Shaping a minibinder against a DUF5753 domain-containing protein

A leucine sits near the end of a beta strand in a DUF5753 domain-containing protein from Streptosporangiaceae, offering a partner both backbone hydrogen bonds and a hydrophobic side chain. That strand and its surroundings were the target for a 64-residue minibinder, changed one swap at a time. Nothing was measured at the bench, and every structure and outcome here was computed by a model that predicts structures.

Target sequence: MDNHRAVPLAVNEATVENDDKALVIVQRLLRERGVRSQRHHTISLGLFPGSEVTWPDRPMRSRLDRYPPELTVIDSGGRQDATVTMGLHSGCYLVSLREDPDPHTVPRKHPEKVVELILAARSECGS

Starting binder: SSYYPETKDVTIPKGSKVTIRIPMDDGYVVVVLKEESPDTRILEVYDAKTGKLLAKHRIKVEQQ

Predicted complex (target, then binder):
Amino acid sequence: MDNHRAVPLAVNEATVENDDKALVIVQRLLRERGVRSQRHHTISLGLFPGSEVTWPDRPMRSRLDRYPPELTVIDSGGRQDATVTMGLHSGCYLVSLREDPDPHTVPRKHPEKVVELILAARSECGS
Amino acid sequence: SSYYPETKDVTIPKGSKVTIRIPMDDGYVVVVLKEESPDTRILEVYDAKTGKLLAKHRIKVEQQ
Repeated sequence: MDNHRAVPLAVNEATVENDDKALVIVQRLLRERGVRSQRHHTISLGLFPGSEVTWPDRPMRSRLDRYPPELTVIDSGGRQDATVTMGLHSGCYLVSLREDPDPHTVPRKHPEKVVELILAARSECGS
Repeated sequence: SSYYPETKDVTIPKGSKVTIRIPMDDGYVVVVLKEESPDTRILEVYDAKTGKLLAKHRIKVEQQ
């Protein structure tokens, strides 16, 4: 339910913060290895008419949604090598590699293994 | 950079959404939504660590 081409599900602020903390750890480890990466936060503002009864002083409702953050790993040519997110139910790292659309799952307590997976994928392309 | 980001003005149809993807190098984001007028909202995104404004959008619903 938390993957594939479906529209991402909105999550609460605490989930965004918790997921982002896990991604920061991976980003830091990648940086120590000289690998570029970028975290992205996605925010959606929906603007709707009021209830079925339109109020002149309240013509519009708004809803602010936050989505799970993503860590994108970028090669030297600016192409995306990998995307890392957190599993909504599992809390694990979900690692999507450019050449393999099925995500790899890594326990949250082992961010170093996410880095190893990404580096291994990059070496296979460059060797 | 250190300069104030320009406000992006966006006009959208009623019932639609504005989706914004914010790149972050470090720290966390705080999102502030303000009502400027009944048909206009201000969306501000801050770096929670530094308080620096990262993005500002003025979103107005199309008048029809």

In the starting complex, the binder's second strand, from Gly15 to Met24, paired backbone to backbone with target Leu47, Leu45, Ile43, His41 and Arg39. At one end, binder Ile12, Ile59 and Val61 gathered around that leucine, Leu47. At the other, a binder loop reached target Arg31 and Gln38. Each step was made on the parent sequence, meaning the best design up to that point, and compared with it.

The first step swapped binder Pro23 to Tyr, and the variant came out behind in the prediction. The proline had rested against target Gln38, near the end of the second strand. With tyrosine the binder docked differently, and residue 23 made backbone hydrogen bonds to target Leu45 and Leu47 while lying against Gly46. Proline lacks a backbone NH, so replacing it may have helped open up a competing strand pairing.

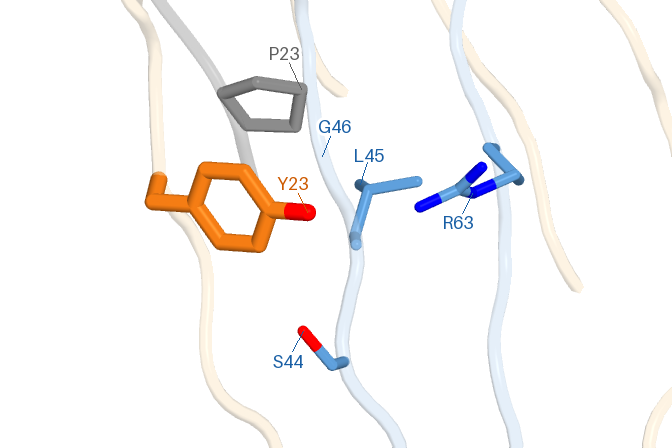
Pro23 to Tyr, with the old binder laid onto the new pose, the old side chain gray, the new one orange, and target Ser44, Leu45, Gly46 and Arg63 blue. Only one of the repeated predictions is pictured each time, with dashes for its possible hydrogen bonds; some don't hold up in repeat predictions, and the text doesn't count them.

Swapping Val18 to Pro made the binder less likely to bind, by the model. The valine's backbone had hydrogen bonded to target Leu45, and after the swap the binder could not be placed reliably. Proline cannot donate a backbone hydrogen bond and tends to kink strands, which probably disrupted the pairing.

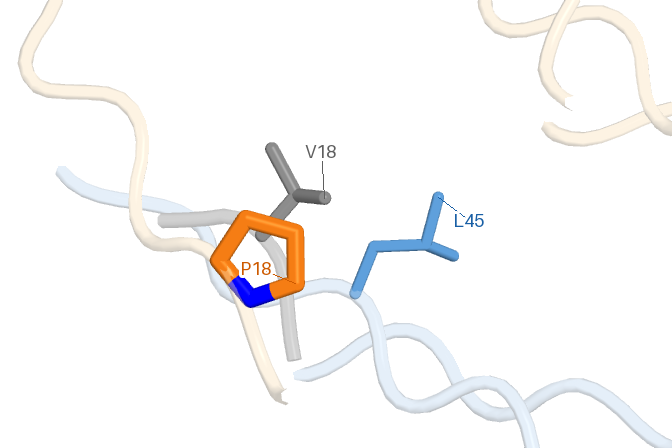
Val18 to Pro beside target Leu45.

Binder Pro23 to Leu underperformed in silico. As with tyrosine, the binder took up another position, and residue 23 left target Gln38 to pair with the backbone of Leu45 and Leu47. The shared result suggests that a sizeable hydrophobic side chain here encourages a less favorable alignment of the strands.

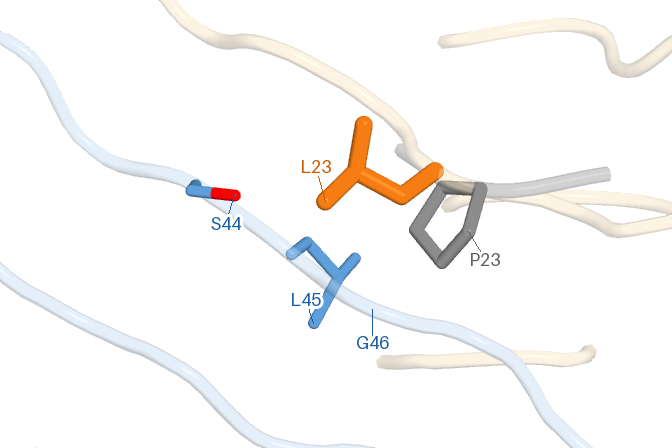
Pro23 to Leu near target Ser44, Leu45 and Gly46, with the old binder laid onto the new pose.

In the binder's third strand, Val31 to Trp was predicted to destabilize the complex severely. Valine had nestled among target Ile43, Leu64 and Arg66, whereas the tryptophan variant had no dependable docking position. The likely trouble was size, since a space that suits valine may have no room for an indole ring.

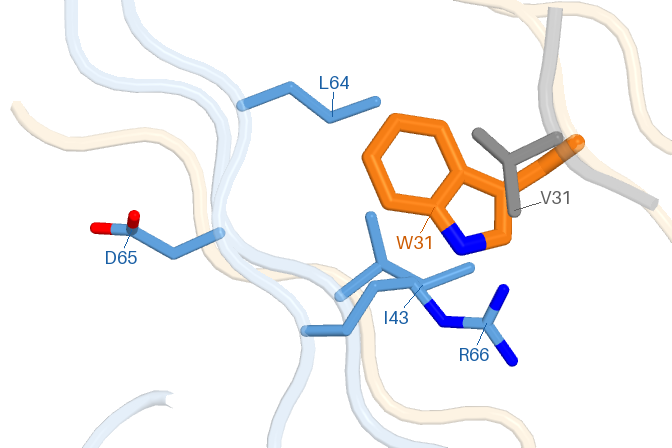
Val31 to Trp, laid onto the earlier design's pose, with target Ile43, Leu64, Asp65 and Arg66.

With Arg21 changed to Glu, the binder came out far behind in the prediction. This second-strand arginine had lain against target His40, hydrogen bonded to it and formed a salt bridge with Glu70. With glutamate, the model found no convincing complex. Reversing the charge presumably turned attraction to Glu70 into repulsion, and the shorter side chain would also cover less of His40.

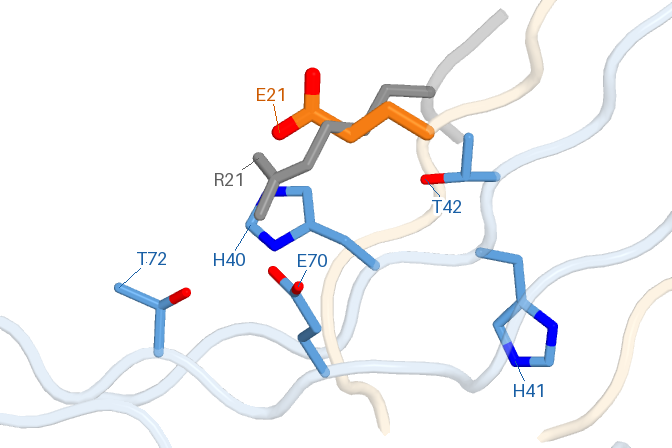
Arg21 to Glu, laid onto the earlier design's pose, near target His40, Thr42, Glu70 and Thr72.

Thr40 to Trp, in the binder's fourth strand, underperformed in silico. Threonine had only grazed target Met60, and tryptophan found no lasting partner. Elsewhere, binder Met24 gained contact with target His41, while binder Asp25 lost its backbone hydrogen bond to target Arg31. These distant changes do not clearly explain the result.

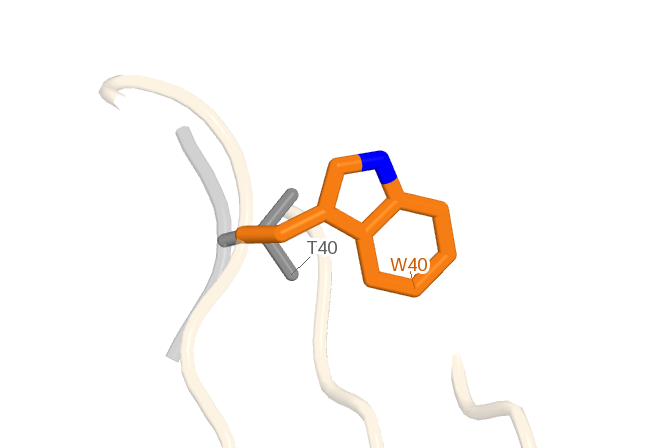
Thr40 to Trp, with no target residue near enough to draw.

Binder Gly15 to Asn came out about level in the prediction. Glycine had begun the second strand with a backbone hydrogen bond to target Leu47, while asparagine merely brushed Leu47, Phe48 and Pro49. The bond from binder Asp25 to target Arg31 also disappeared. New packing, of binder Met24 against target His41 and binder Val45 against target Ile43, may have offset those losses. The starting design remained the parent sequence.

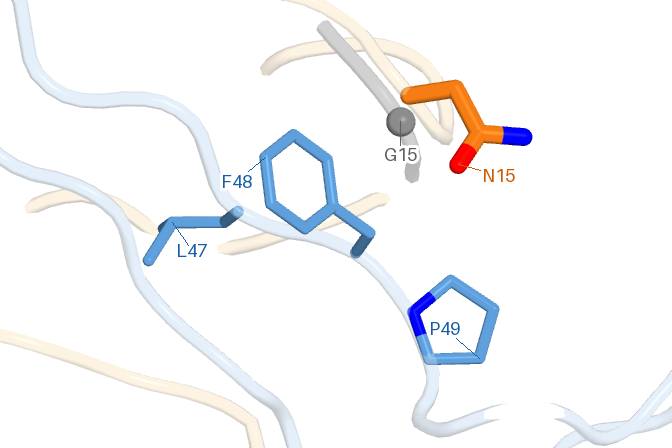
Gly15 to Asn next to target Leu47, Phe48 and Pro49.

In the binder's third strand, Val29 to Leu was predicted to stabilize the complex. Both side chains leaned on target His41, but leucine reaches farther and may have filled the space better. Binder Met24 also met His41, binder Val45 met target Ile43, and the backbone of binder Asp25 switched its hydrogen bond from target Arg31 to Arg39. Binder Pro38 lost its packing against target Pro59. Leu29 was carried forward in the new parent sequence.

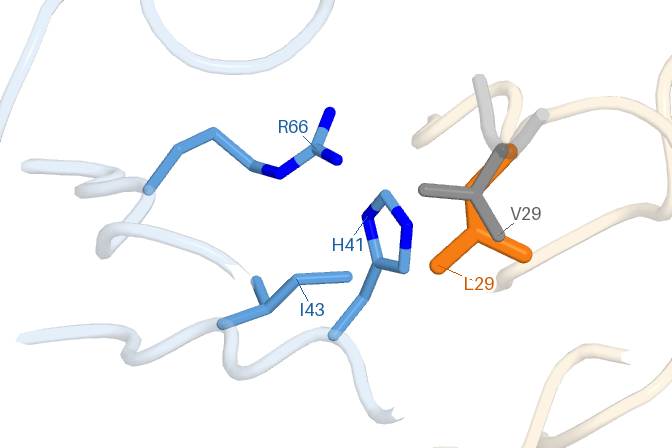
Val29 to Leu with target His41, Ile43 and Arg66.

Swapping Lys14 to Ile made the binder more likely to bind, by the model. From the loop just before the second strand, lysine had rested on target Pro49. Isoleucine kept that contact and added Phe48 and Met60. These target residues form a nonpolar patch, which plausibly suits a branched hydrocarbon better than a flexible, charged side chain. Ile14 joined Leu29 in the parent sequence.

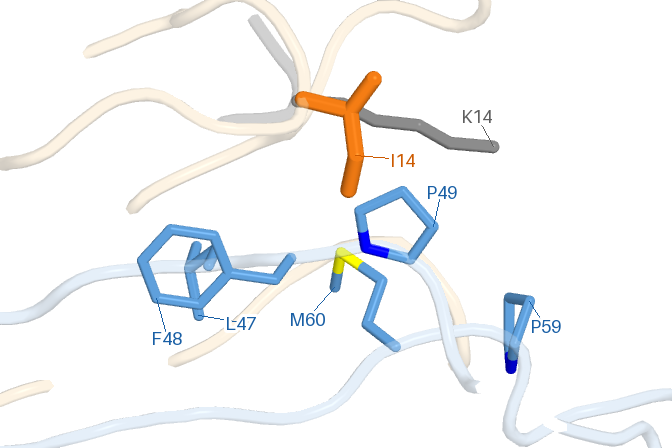
Lys14 to Ile among target Leu47, Phe48, Pro49, Pro59 and Met60.

Glu6 to Ser, in a binder loop, performed about as well as the parent sequence in silico and was not kept. Neither residue made a consistent contact with the target. A salt bridge that the parent sequence made between binder Lys17 and target Asp65 vanished, hinting that it contributed little.

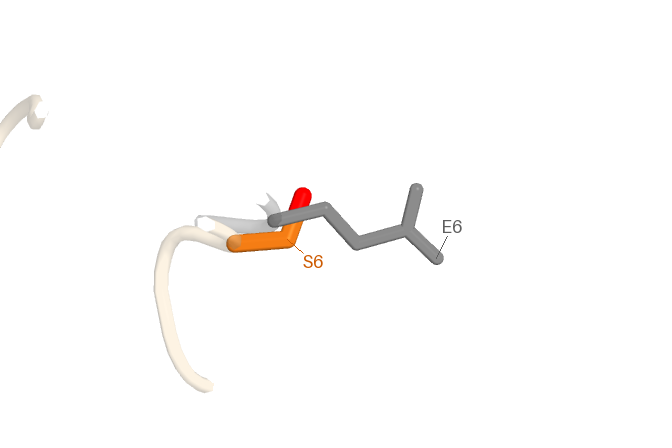
Glu6 to Ser, with no target residue within drawing range.

Binder Ile22 to His was predicted to destabilize the complex greatly. The backbone hydrogen bond from this second-strand position to target His41 survived, but the binder shifted and its Val45 came away from target Ile43. A polar ring may fit poorly where an aliphatic side chain had been, even when the local backbone pairing holds.

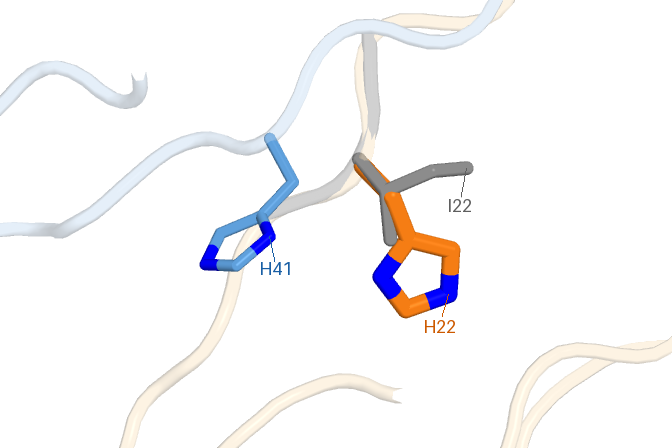
Ile22 to His opposite target His41.

Changing Lys17 to Glu left the binder about as likely to bind, by the model. The salt bridge from this second-strand position to target Asp65 gave way to a hydrogen bond with Ser44, and contact with Gly46 remained. Binder Leu43 also gained packing against target Leu45. Unlike position 21, this site tolerated a charge reversal, perhaps because glutamate found another partner. The parent sequence kept its lysine.

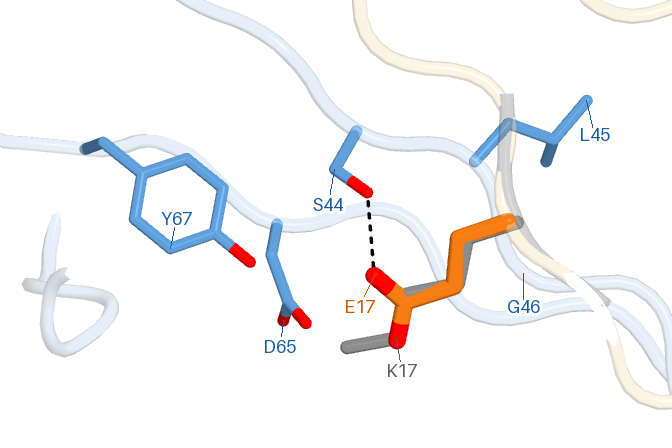
Lys17 to Glu with target Ser44, Gly46, Asp65 and Tyr67.

Binder Ile22 to Val was predicted to leave the stability of the complex much as it was, and was not adopted. Backbone pairing with target His41 persisted, and binder Met24 gained packing against target Arg39. Binder Val45 lost target Ile43, as it had in the histidine variant, so that loss alone is unlikely to explain the histidine result. Valine probably served because it is still aliphatic and well suited to strands.

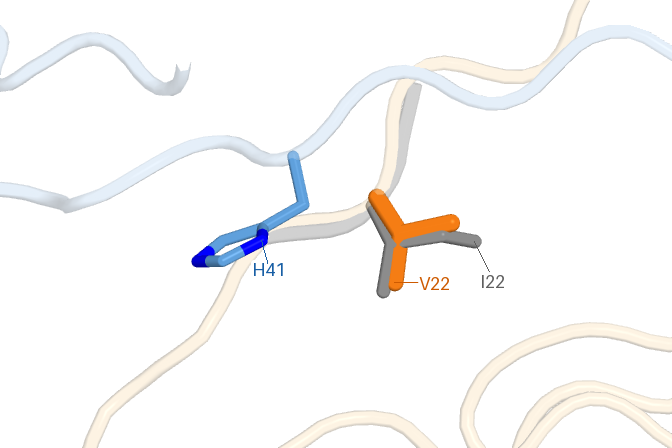
Ile22 to Val opposite target His41.

Binder Pro23 to Gly outperformed the parent sequence in silico. Where proline had pressed against target Gln38, glycine only skimmed Gln38, Arg39 and His40, and the gains appeared along the strand. Binder Thr19 hydrogen bonded to target Ser44, binder Ile20 settled against target Ile43, and the backbone of binder Met24 traded target Gln38 for Gln27. Met24 also lost contact with target His41, and binder Lys17 lost its salt bridge.

Glycine's flexibility may have let the strand seat itself better. It has a backbone NH just as tyrosine and leucine do, so their bulky side chains are the likelier cause of their altered docking. Gly23 was carried forward with Ile14 and Leu29.

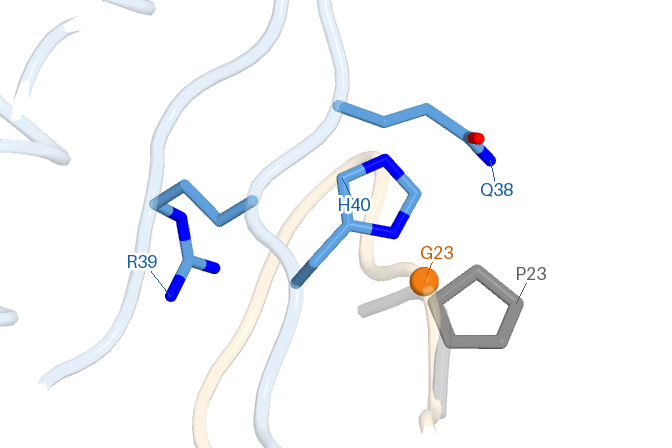
Pro23 to Gly alongside target Gln38, Arg39 and His40.

With Ile22 changed to Leu, the binder came out roughly even in the prediction, and isoleucine stayed. The backbone hydrogen bond to target His41 was unchanged. Taken with valine and histidine, this suggests that an aliphatic side chain mattered more here than its exact shape.

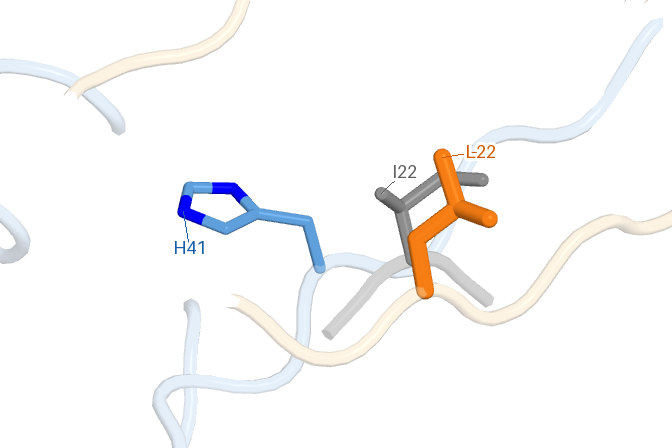
Ile22 to Leu opposite target His41.

Swapping Asp25 to Met made the binder far less likely to bind, by the model. In the loop after the second strand, aspartate had hydrogen bonded to target Gln38 through its side chain, and to Gln27 and Arg31 of a target helix through its backbone. The methionine variant could not be docked with any certainty. A short, polar side chain may have held the loop in place for all of these bonds, a job that a long nonpolar one would do poorly.

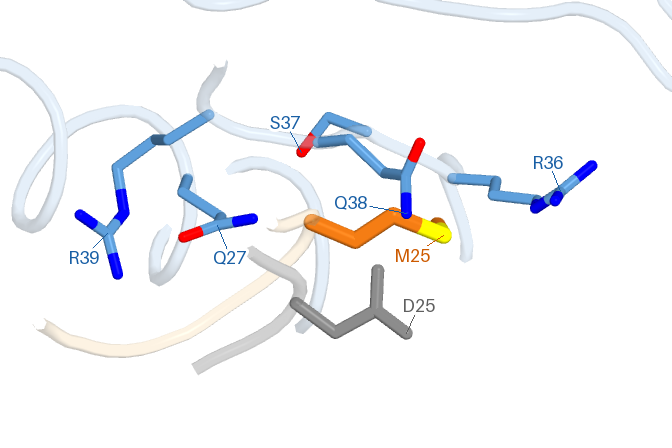
Asp25 to Met, laid onto the earlier design's pose, near target Gln27, Ser37, Gln38 and Arg39.

Arg41 to Tyr, in the binder's fourth strand, came out behind in the prediction. Arginine had lain along target Met60 and hydrogen bonded to its backbone. Tyrosine touched target Leu47, Met60 and Ser62 but did not make that bond. Binder Ile20 and Met24 also lost their packing against target Ile43 and Arg39, respectively. The broader local contact apparently did not repay those losses.

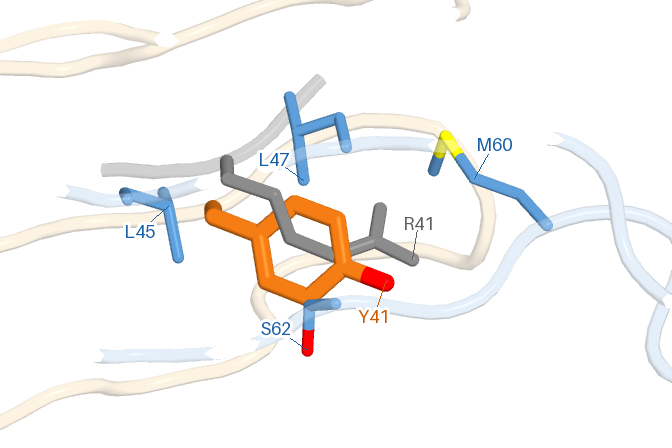
Arg41 to Tyr with target Leu45, Leu47, Met60 and Ser62.

Pro38 to Phe, in a binder loop, roughly matched the parent sequence in silico and was not kept. Proline had been at the fringe of target Pro59 and Met60, while phenylalanine reached Pro56. Binder Ile14 gained target Trp55, binder Leu29 gained target Ile43, and binder Met24 moved its packing from target Arg39 to His41. The contacts do not show why this added packing brought no benefit.

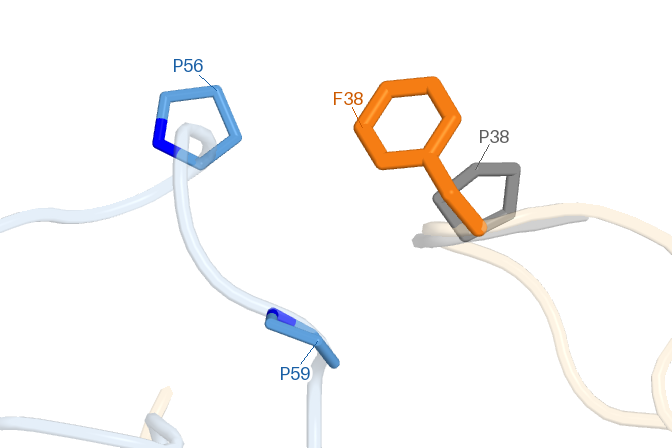
Pro38 to Phe near target Pro56 and Pro59.

The best design overall combined Val29 to Leu, Lys14 to Ile and Pro23 to Gly. It came out far ahead of the starting binder in the prediction, with a confidently modelled interface.

Final binder: SSYYPETKDVTIPIGSKVTIRIGMDDGYLVVVLKEESPDTRILEVYDAKTGKLLAKHRIKVEQQ

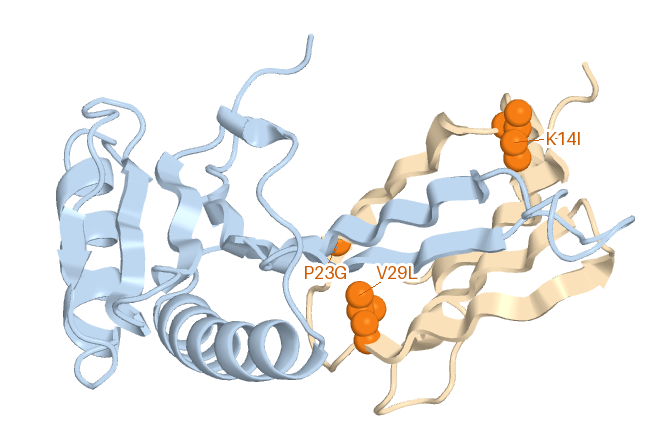
The whole final complex, with the target pale blue, the binder pale orange and the side chains that differ from the start shown as orange spheres.

Against this target, the predictions favored a binder strand, here positions 15 to 24, paired along the target's backbone from Leu47 to Arg39. Within it they favored an aliphatic residue at 22 and glycine at 23. They disfavored proline at 18, histidine at 22, and tyrosine or leucine at 23. Around the strand, they favored hydrophobic side chains sized to their sites: binder Ile14 on target Phe48, Pro49 and Met60, binder Leu29 on target His41, and a compact valine rather than tryptophan at binder position 31, among target Ile43, Leu64 and Arg66.

The predictions also favored keeping specific polar anchors: binder Arg21 at target His40 and Glu70, binder Asp25 at target Gln38 and the nearby helix, and binder Arg41 at the backbone of target Met60. Binder position 17 accepted either charge, and aromatic rings at 38 or 40 brought no gain. By the model, a design should avoid reversing the charge at 21 or trading the hydrogen-bonding side chains at 25 and 41 for more hydrophobic ones.